Mutations in an antibody Fv directed at Q9YH85

A loop phenylalanine is the most distinctive residue of this site on the target, the protein with UniProt accession Q9YH85. Both chains of the starting antibody Fv meet around its ring. Every structure and binding outcome described here comes from prediction, and none has been measured.

Target sequence: ASCIVSGYGHYLTFDGFSFDFQSSCALVLCTTIHGACERSDTFPTFTVTVTAKNEDRDTSLACVVKQVEVEVFNYYIVIHRAYKYTVMINNERLYLPLKLGQGKVNIFAFGFHIVVETDFGLKVVYDWKTFLSVTIPRSFQNLTYGLCGRYNGNPDDDLVAAGGTPRFGVTDFVQSWAKRDTFCR

Starting Fv: VH: QVQLVQSGAEVKKPGSSVKVSCKASGGTFSSYFMSWVRQAPGQGLEWIGGIIPSFGYANYNAKFQGRVTITVDKSTTTAYMELSSLRSEDTAVYFCARESGRSYSWGMDVWGQGTTVTVSS VL: DIQMTQSPSSLSASVGDRVTITCKASQSIDSYVAWYQQKPGKAPKFLIYAASSLQSGVPDRFSGSGSGTDFTLTISSLQPEDFATYFCQQSYDSPYTFGQGTKLEIK

Predicted starting complex, target first:
Amino acid sequence: ASCIVSGYGHYLTFDGFSFDFQSSCALVLCTTIHGACERSDTFPTFTVTVTAKNEDRDTSLACVVKQVEVEVFNYYIVIHRAYKYTVMINNERLYLPLKLGQGKVNIFAFGFHIVVETDFGLKVVYDWKTFLSVTIPRSFQNLTYGLCGRYNGNPDDDLVAAGGTPRFGVTDFVQSWAKRDTFCR
Amino acid sequence: QVQLVQSGAEVKKPGSSVKVSCKASGGTFSSYFMSWVRQAPGQGLEWIGGIIPSFGYANYNAKFQGRVTITVDKSTTTAYMELSSLRSEDTAVYFCARESGRSYSWGMDVWGQGTTVTVSS
Amino acid sequence: DIQMTQSPSSLSASVGDRVTITCKASQSIDSYVAWYQQKPGKAPKFLIYAASSLQSGVPDRFSGSGSGTDFTLTISSLQPEDFATYFCQQSYDSPYTFGQGTKLEIK
Repeated sequence: ASCIVSGYGHYLTFDGFSFDFQSSCALVLCTTIHGACERSDTFPTFTVTVTAKNEDRDTSLACVVKQVEVEVFNYYIVIHRAYKYTVMINNERLYLPLKLGQGKVNIFAFGFHIVVETDFGLKVVYDWKTFLSVTIPRSFQNLTYGLCGRYNGNPDDDLVAAGGTPRFGVTDFVQSWAKRDTFCR
Repeated sequence: QVQLVQSGAEVKKPGSSVKVSCKASGGTFSSYFMSWVRQAPGQGLEWIGGIIPSFGYANYNAKFQGRVTITVDKSTTTAYMELSSLRSEDTAVYFCARESGRSYSWGMDVWGQGTTVTVSS
Repeated sequence: DIQMTQSPSSLSASVGDRVTITCKASQSIDSYVAWYQQKPGKAPKFLIYAASSLQSGVPDRFSGSGSGTDFTLTISSLQPEDFATYFCQQSYDSPYTFGQGTKLEIK
């Protein structure tokens, strides 16, 4: 299943629920780490975080994906649109392509896109502008949280906040998944 | 060897739509970035958009946004481009092309033979 | 969009001549430039990628150079089969954009 972020602050969850929201905060899109309890022994853990920014355009509201962060295994991967065809890996900037951990994580260009791919089936595709896709295998059903929802076939329960509490409004839901280490709206 | 074979020539009236197919053979279709490029008579090349078959994501040149749809059928290894609300200036040869190889953004190394689309009243 | 400005728009040359075609990008695009050859009625043929790398099967009389904004395609000794139109293309950003073409005619 795929979760999509597209221009204009549009989000489509793994279960097909869609919503619009514009924020400059770093937002947790998809994570297998939830609350105080984590089940790391059985499945690979990962977190994908997106940061959007409004670009000042004369004619329309433009919302770009400024930065994508992927935390997986012992790698902290930062992809920023200002530094195309490079990534930060654990605070070191490297040029594509990259093969980490003997193929556990592959990072490469695919046309004008960047792709992050893991050996367990996580795929992140980013066009350096407005499009971001996160794809996970079926084995992650019921194991994920964040703006991409629960991946349980039910779009009506995708709005689960950080900390495990359902939310009824999109604003509260999105803000609950904001990372709190910077000033943002 | 990788080959791209396109559907045949089309004659269309203004305001109608056209859908051009591009069947790939050889290689691994999921590893392609498939593009559509057109060339009006006596003119240069213009990129319309492209698609990653494994994800179904299409990216479009803003000039065509709202009038073009690019899709794939992975079971037949075929890409499609549909252009709607046709005008006389859409008369052109339409090419599909692929960009090969994970790890590269180098350009389109295999091209289809082209499909002539003529828009006239 | 990144504009690719190609010069000259046309060129006449004799067999054996050294021919140079240039392409300028409206912003830095590192080495993300491809060059194509197109003969009348045919699809473009991929010649050069990454500004300077020769595609397999392309004669070594073709070469490319440049990075940043200024790029050059050179044919070191023109052959009769090199009569064609040549295009540069940036592969750095969406949308892909092409130079307007250089028509190479044999004197």

Numbering is sequential along each chain. The phenylalanine, target F112, lies against heavy-chain F33, W47 and N59 and light-chain S94 and Y96. The heavy chain also covers the strands bearing target F108, F110 and H113, while the light chain meets target K84 and Y85. Each candidate is made from, and compared with, the best design so far, called the incumbent.

1. Heavy-chain S54→E and W106→Y, together with light-chain S91→T, are predicted to be neutral. In CDR-H2, E54 forms a salt bridge with target K123, where serine had no lasting contact. Heavy-chain Y106 reaches target A109, and light-chain T91 turns a glancing contact with target Y85 into a backbone hydrogen bond. Losses in CDR-H3 may offset these gains: S103 gives up its backbone hydrogen bond to target A109, and S105 leaves target G111. The starting Fv remains the incumbent.

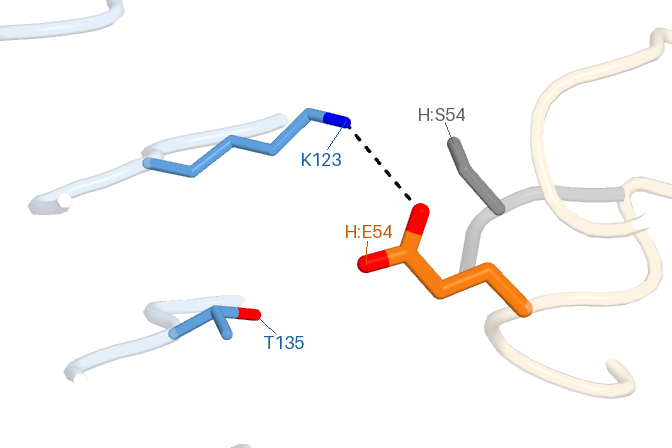
Heavy-chain S54→E near target K123 and T135, with the old side chain in gray, the new one in orange and target residues in blue. The close-ups each come from a single predicted structure, whose polar contacts are dashed; the description keeps to bonds found in a majority of the models.

2. The combination of heavy-chain I52→Y, R102→K and W106→Y is predicted to be damaging. Y52 keeps the isoleucine's packing against target F110 and H113 and adds hydrogen bonds to both, but the pose shifts. In CDR-H3, arginine had lain against target F108 and paired with target E117, whereas lysine holds neither. The Y106 contact and the other CDR-H3 losses repeat those of candidate 1, so the likelier causes are the missing guanidinium group or the added bulk at position 52. The mutations are discarded.

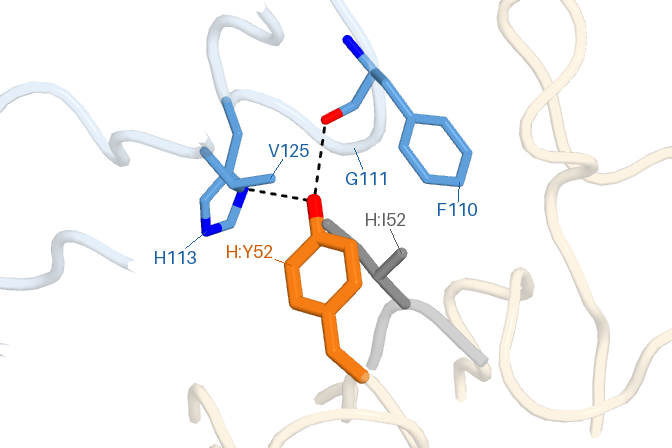
Heavy-chain I52→Y with target F110, G111, H113 and V125.

3. Light-chain S94→N, in CDR-L3, is predicted to be tolerated. Asparagine preserves the serine's contacts with target F112 and K129, and adds a hydrogen bond to target D127. Heavy-chain contacts are traded, with Y57 and N59 gaining hydrogen bonds while R102 leaves target F108 and S103 loses its bond to target A109. The incumbent is unchanged.

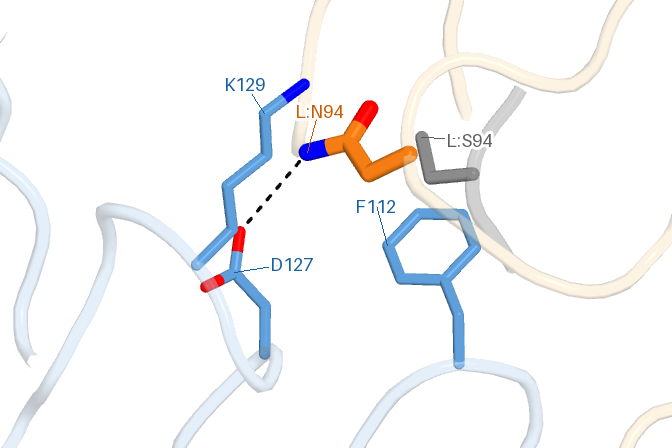
Light-chain S94→N with target F112, D127 and K129.

4. Heavy-chain A58→T with S105→P is computed to be neither favorable nor unfavorable. In CDR-H3, serine touched only target G111, while the proline ring also reaches target Y85 and F112. T58 grazes target F131, and neighboring heavy-chain Y57 settles against target S133. The broader contact brings no clear gain, and neither mutation is kept.

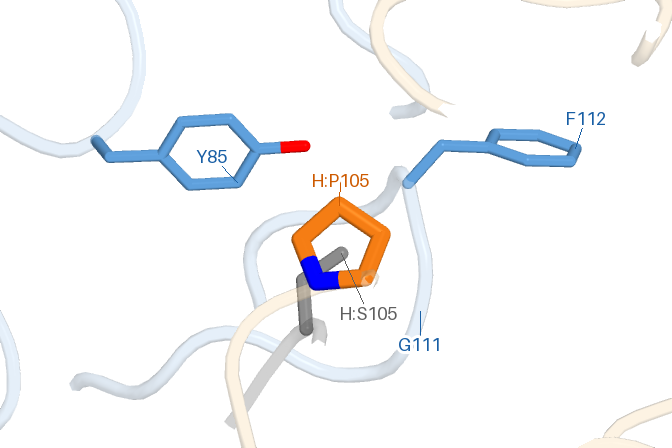
Heavy-chain S105→P with target Y85, G111 and F112.

5. Pairing heavy-chain S105→P with light-chain S94→N is predicted to be beneficial. P105 adds target Y85 to the existing G111 contact, while N94 simply retains the serine's contacts. Heavy-chain F55 gains target F110, and heavy-chain N59 hydrogen-bonds to target H113. Proline offers a rigid, nonpolar surface suited to an aromatic neighbor, but each mutation has already appeared in a neutral candidate, so the benefit seems to depend on the combination. This candidate becomes the incumbent.

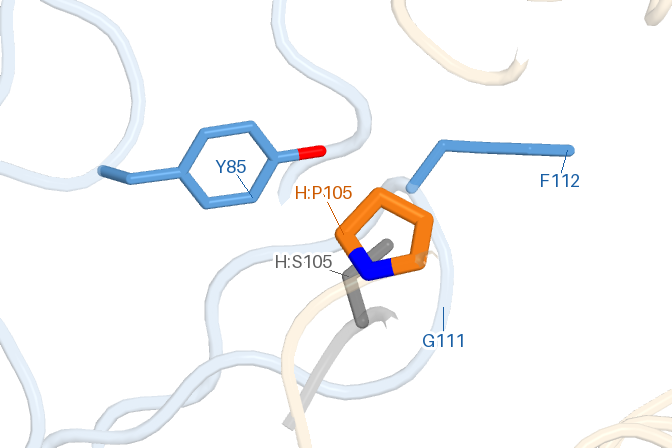
Heavy-chain S105→P beside target Y85, G111 and F112.

6. Heavy-chain G27→Y, S54→E, F55→W, S100→P and W106→Y are jointly predicted to be advantageous. The contacts do not explain why. Y27, P100 and Y106 make no stable contact, and E54 sits near the like charge of target E117. W55 keeps target F110 and V115 but loses K123 and V125. Light-chain Y92 gains packing and a backbone hydrogen bond with target Y85, while heavy-chain N59 and Y104 lose contacts. No single mutation can be credited, and all five pass into the new incumbent.

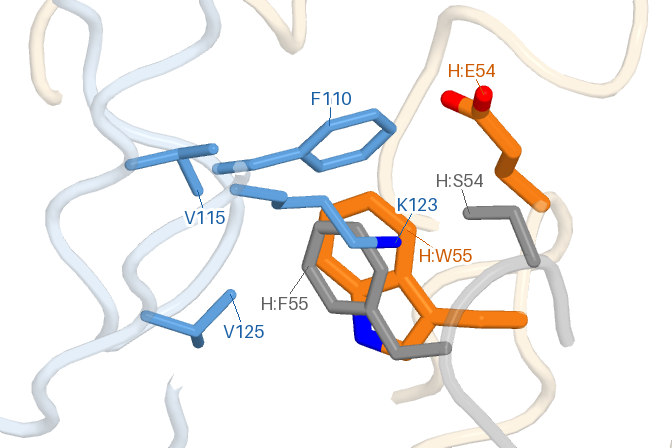
Heavy-chain F55→W and S54→E with target F110, V115, K123 and V125.

7. A candidate carrying heavy-chain S31→D and W55→F and light-chain D30→Y is predicted to be neutral. D31 only brushes target F110, as serine did. F55 keeps target V115 and exchanges F110 for V125, and heavy-chain E54 now pairs with target K123. In CDR-L1, tyrosine forfeits the aspartate's hydrogen bond to target Y95. Gains and losses may cancel, and the incumbent stands.

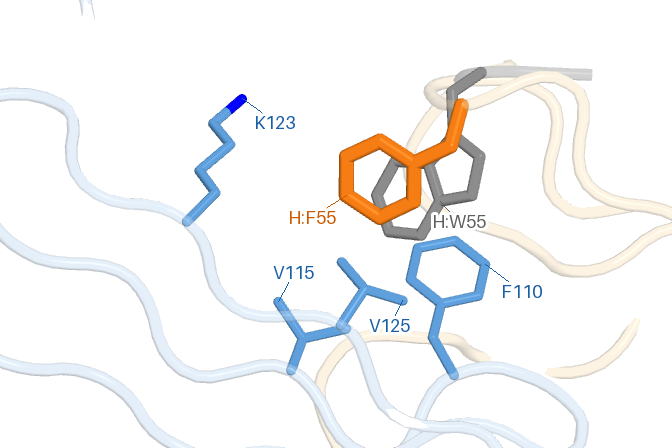
Heavy-chain W55→F with target F110, V115, K123 and V125.

8. Heavy-chain P53→L, in CDR-H2, is predicted to be tolerated. Proline rested against target F110, whereas leucine finds no consistent partner. Heavy-chain F33 also leaves that ring, but heavy-chain S31 moves onto it, and light-chain D93 gains a salt bridge with target K129. The surrounding loops appear to compensate, and the mutation is not retained.

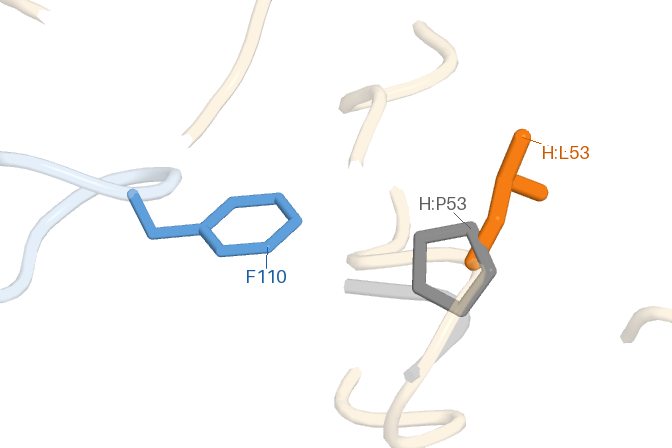
Heavy-chain P53→L with target F110.

9. Together, heavy-chain S31→D, W55→F and Y104→W are predicted to be neutral. In CDR-H3, tryptophan lies against target P97, which tyrosine only skimmed. D31 stays at the edge of target F110. F55 trades target F110 and V115 for K123 and V125, and the salt bridge from heavy-chain E54 to target K123 appears again. These exchanges leave the incumbent in place.

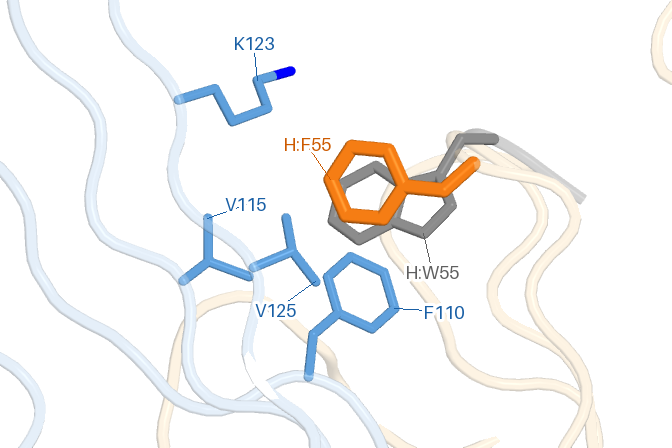
Heavy-chain W55→F beside target F110, V115, K123 and V125.

10. Heavy-chain S31→D, A58→T and Y106→L, with light-chain S91→L, are computed to be favorable. The mutated residues have little direct contact: D31 grazes target F110, T58 grazes target H113, L91 brushes target Y85 and F112, and L106 has no steady partner. The clearer changes lie nearby. Heavy-chain W55 reaches target F108, Y57 meets target S133, and N59 hydrogen-bonds to the backbone of target F112. Against this, heavy-chain F33 leaves target F112 and light-chain Y92 loses its bond to target K84. The mutations may act indirectly by reseating the loops, and all four enter the new incumbent.

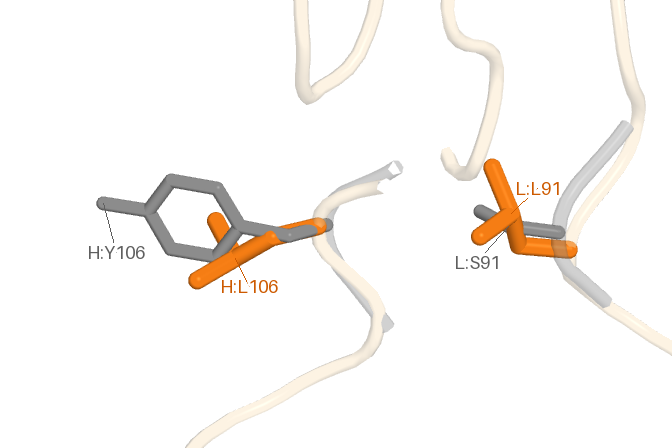
Light-chain S91→L and heavy-chain Y106→L, with no target residue close enough to be drawn.

11. Heavy-chain W55→F with G107→A is predicted to be slightly deleterious. The smaller ring keeps target V115 and K123 but loses F108, while position 107 remains out of contact. Heavy-chain N59 loses its hydrogen bonds to target F112 and H113. The gains, which include the salt bridge from heavy-chain E54 to target K123, apparently fall short of compensating. The incumbent is retained.

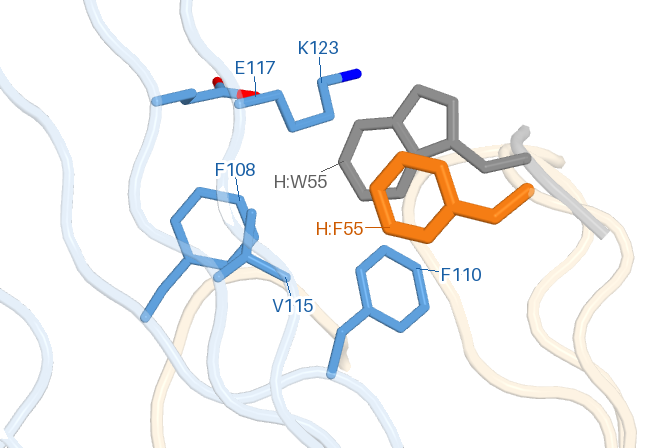
Heavy-chain W55→F with target F108, F110, V115, E117 and K123.

12. Heavy-chain W55→F alone is computed to be slightly unfavorable. Phenylalanine contacts target K123 and V125 in place of the tryptophan's F108, V115 and K123. Heavy-chain Y57 leaves target H113, and E54 again pairs with target K123. This isolates a small preference for tryptophan, plausibly because its larger ring covers more of the nonpolar strand surface. The preference may depend on context, since candidates 7 and 9 carry the same mutation without a net cost. W55 stays.

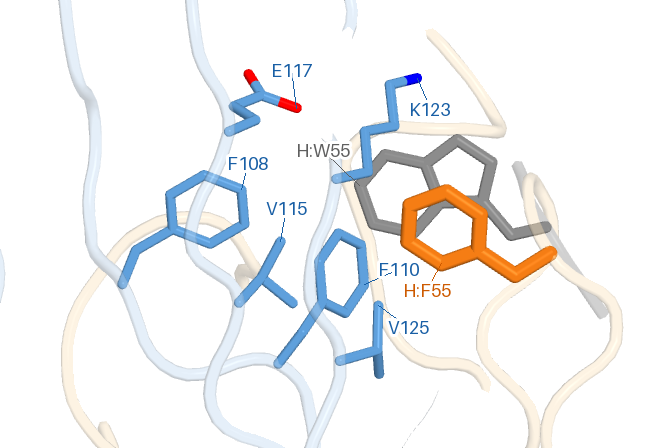
Heavy-chain W55→F with target F108, F110, V115, E117, K123 and V125.

13. Heavy-chain Y57→S is predicted to be tolerated. Tyrosine lay across target H113, V125, F131 and S133 and hydrogen-bonded to the last, and serine keeps none of this. Heavy-chain W55 moves from target F108 and K123 to V125, while heavy-chain F33 regains target F112 and light-chain Y92 its bond to target K84. Such rearrangement may compensate, though the contacts do not fully explain why so much packing is dispensable. The incumbent keeps Y57.

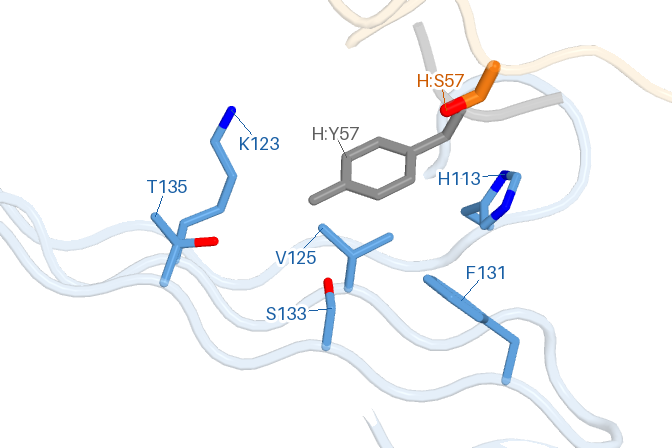
Heavy-chain Y57→S with target H113, K123, V125, F131, S133 and T135.

14. Light-chain D93→E, in CDR-L3, is predicted to be neutral. Both acids form a salt bridge with target K84, whose flexible side chain presumably accommodates the extra methylene group. The mutation is not adopted.

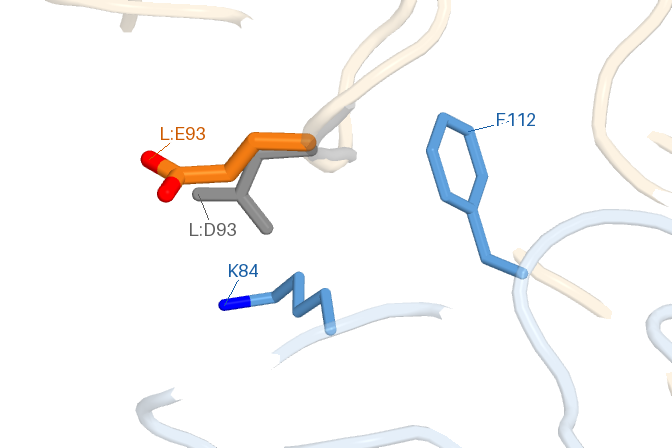
Light-chain D93→E with target K84 and F112.

Candidate 10 is the best design overall and is predicted to be far more favorable than the starting Fv, with a confidently modelled interface. It carries heavy-chain G27→Y, S31→D, S54→E, F55→W, A58→T, S100→P, S105→P and W106→L, and light-chain S91→L and S94→N.

Final Fv: VH: QVQLVQSGAEVKKPGSSVKVSCKASGYTFSDYFMSWVRQAPGQGLEWIGGIIPEWGYTNYNAKFQGRVTITVDKSTTTAYMELSSLRSEDTAVYFCAREPGRSYPLGMDVWGQGTTVTVSS VL: DIQMTQSPSSLSASVGDRVTITCKASQSIDSYVAWYQQKPGKAPKFLIYAASSLQSGVPDRFSGSGSGTDFTLTISSLQPEDFATYFCQQLYDNPYTFGQGTKLEIK

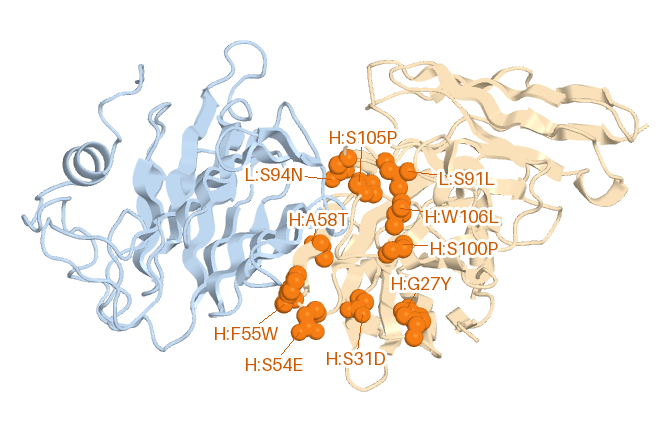
The whole final complex, with the target in pale blue, the binder in pale orange and side chains that differ from the start as orange spheres.

The predictions favor a binder that meets the target's aromatic residues with rings and other nonpolar surfaces, edged by hydrogen bonds. Heavy-chain W47 and N59 and light-chain N94 and Y96 surround target F112, and heavy-chain F33 and I52 cover target F110. Target Y85 takes light-chain Y32 and Y92 and a proline at heavy-chain 105, which is favored in company with light-chain N94. At heavy-chain 55, tryptophan is slightly preferred to phenylalanine in the final setting. The favored charged residues are arginine at heavy-chain 102, facing target E117 and F108, and either acid at light-chain 93, facing target K84.

The predictions argue against combining tyrosine at heavy-chain 52 with lysine at 102, though the two are not tested separately. They also give little reason to pursue contacts for their own sake. The salt bridge from heavy-chain E54 to target K123 never accompanies an improvement, and the broad packing of heavy-chain Y57 can be removed without a clear cost. Every predicted gain comes from a combination of mutations, often including positions with little direct contact.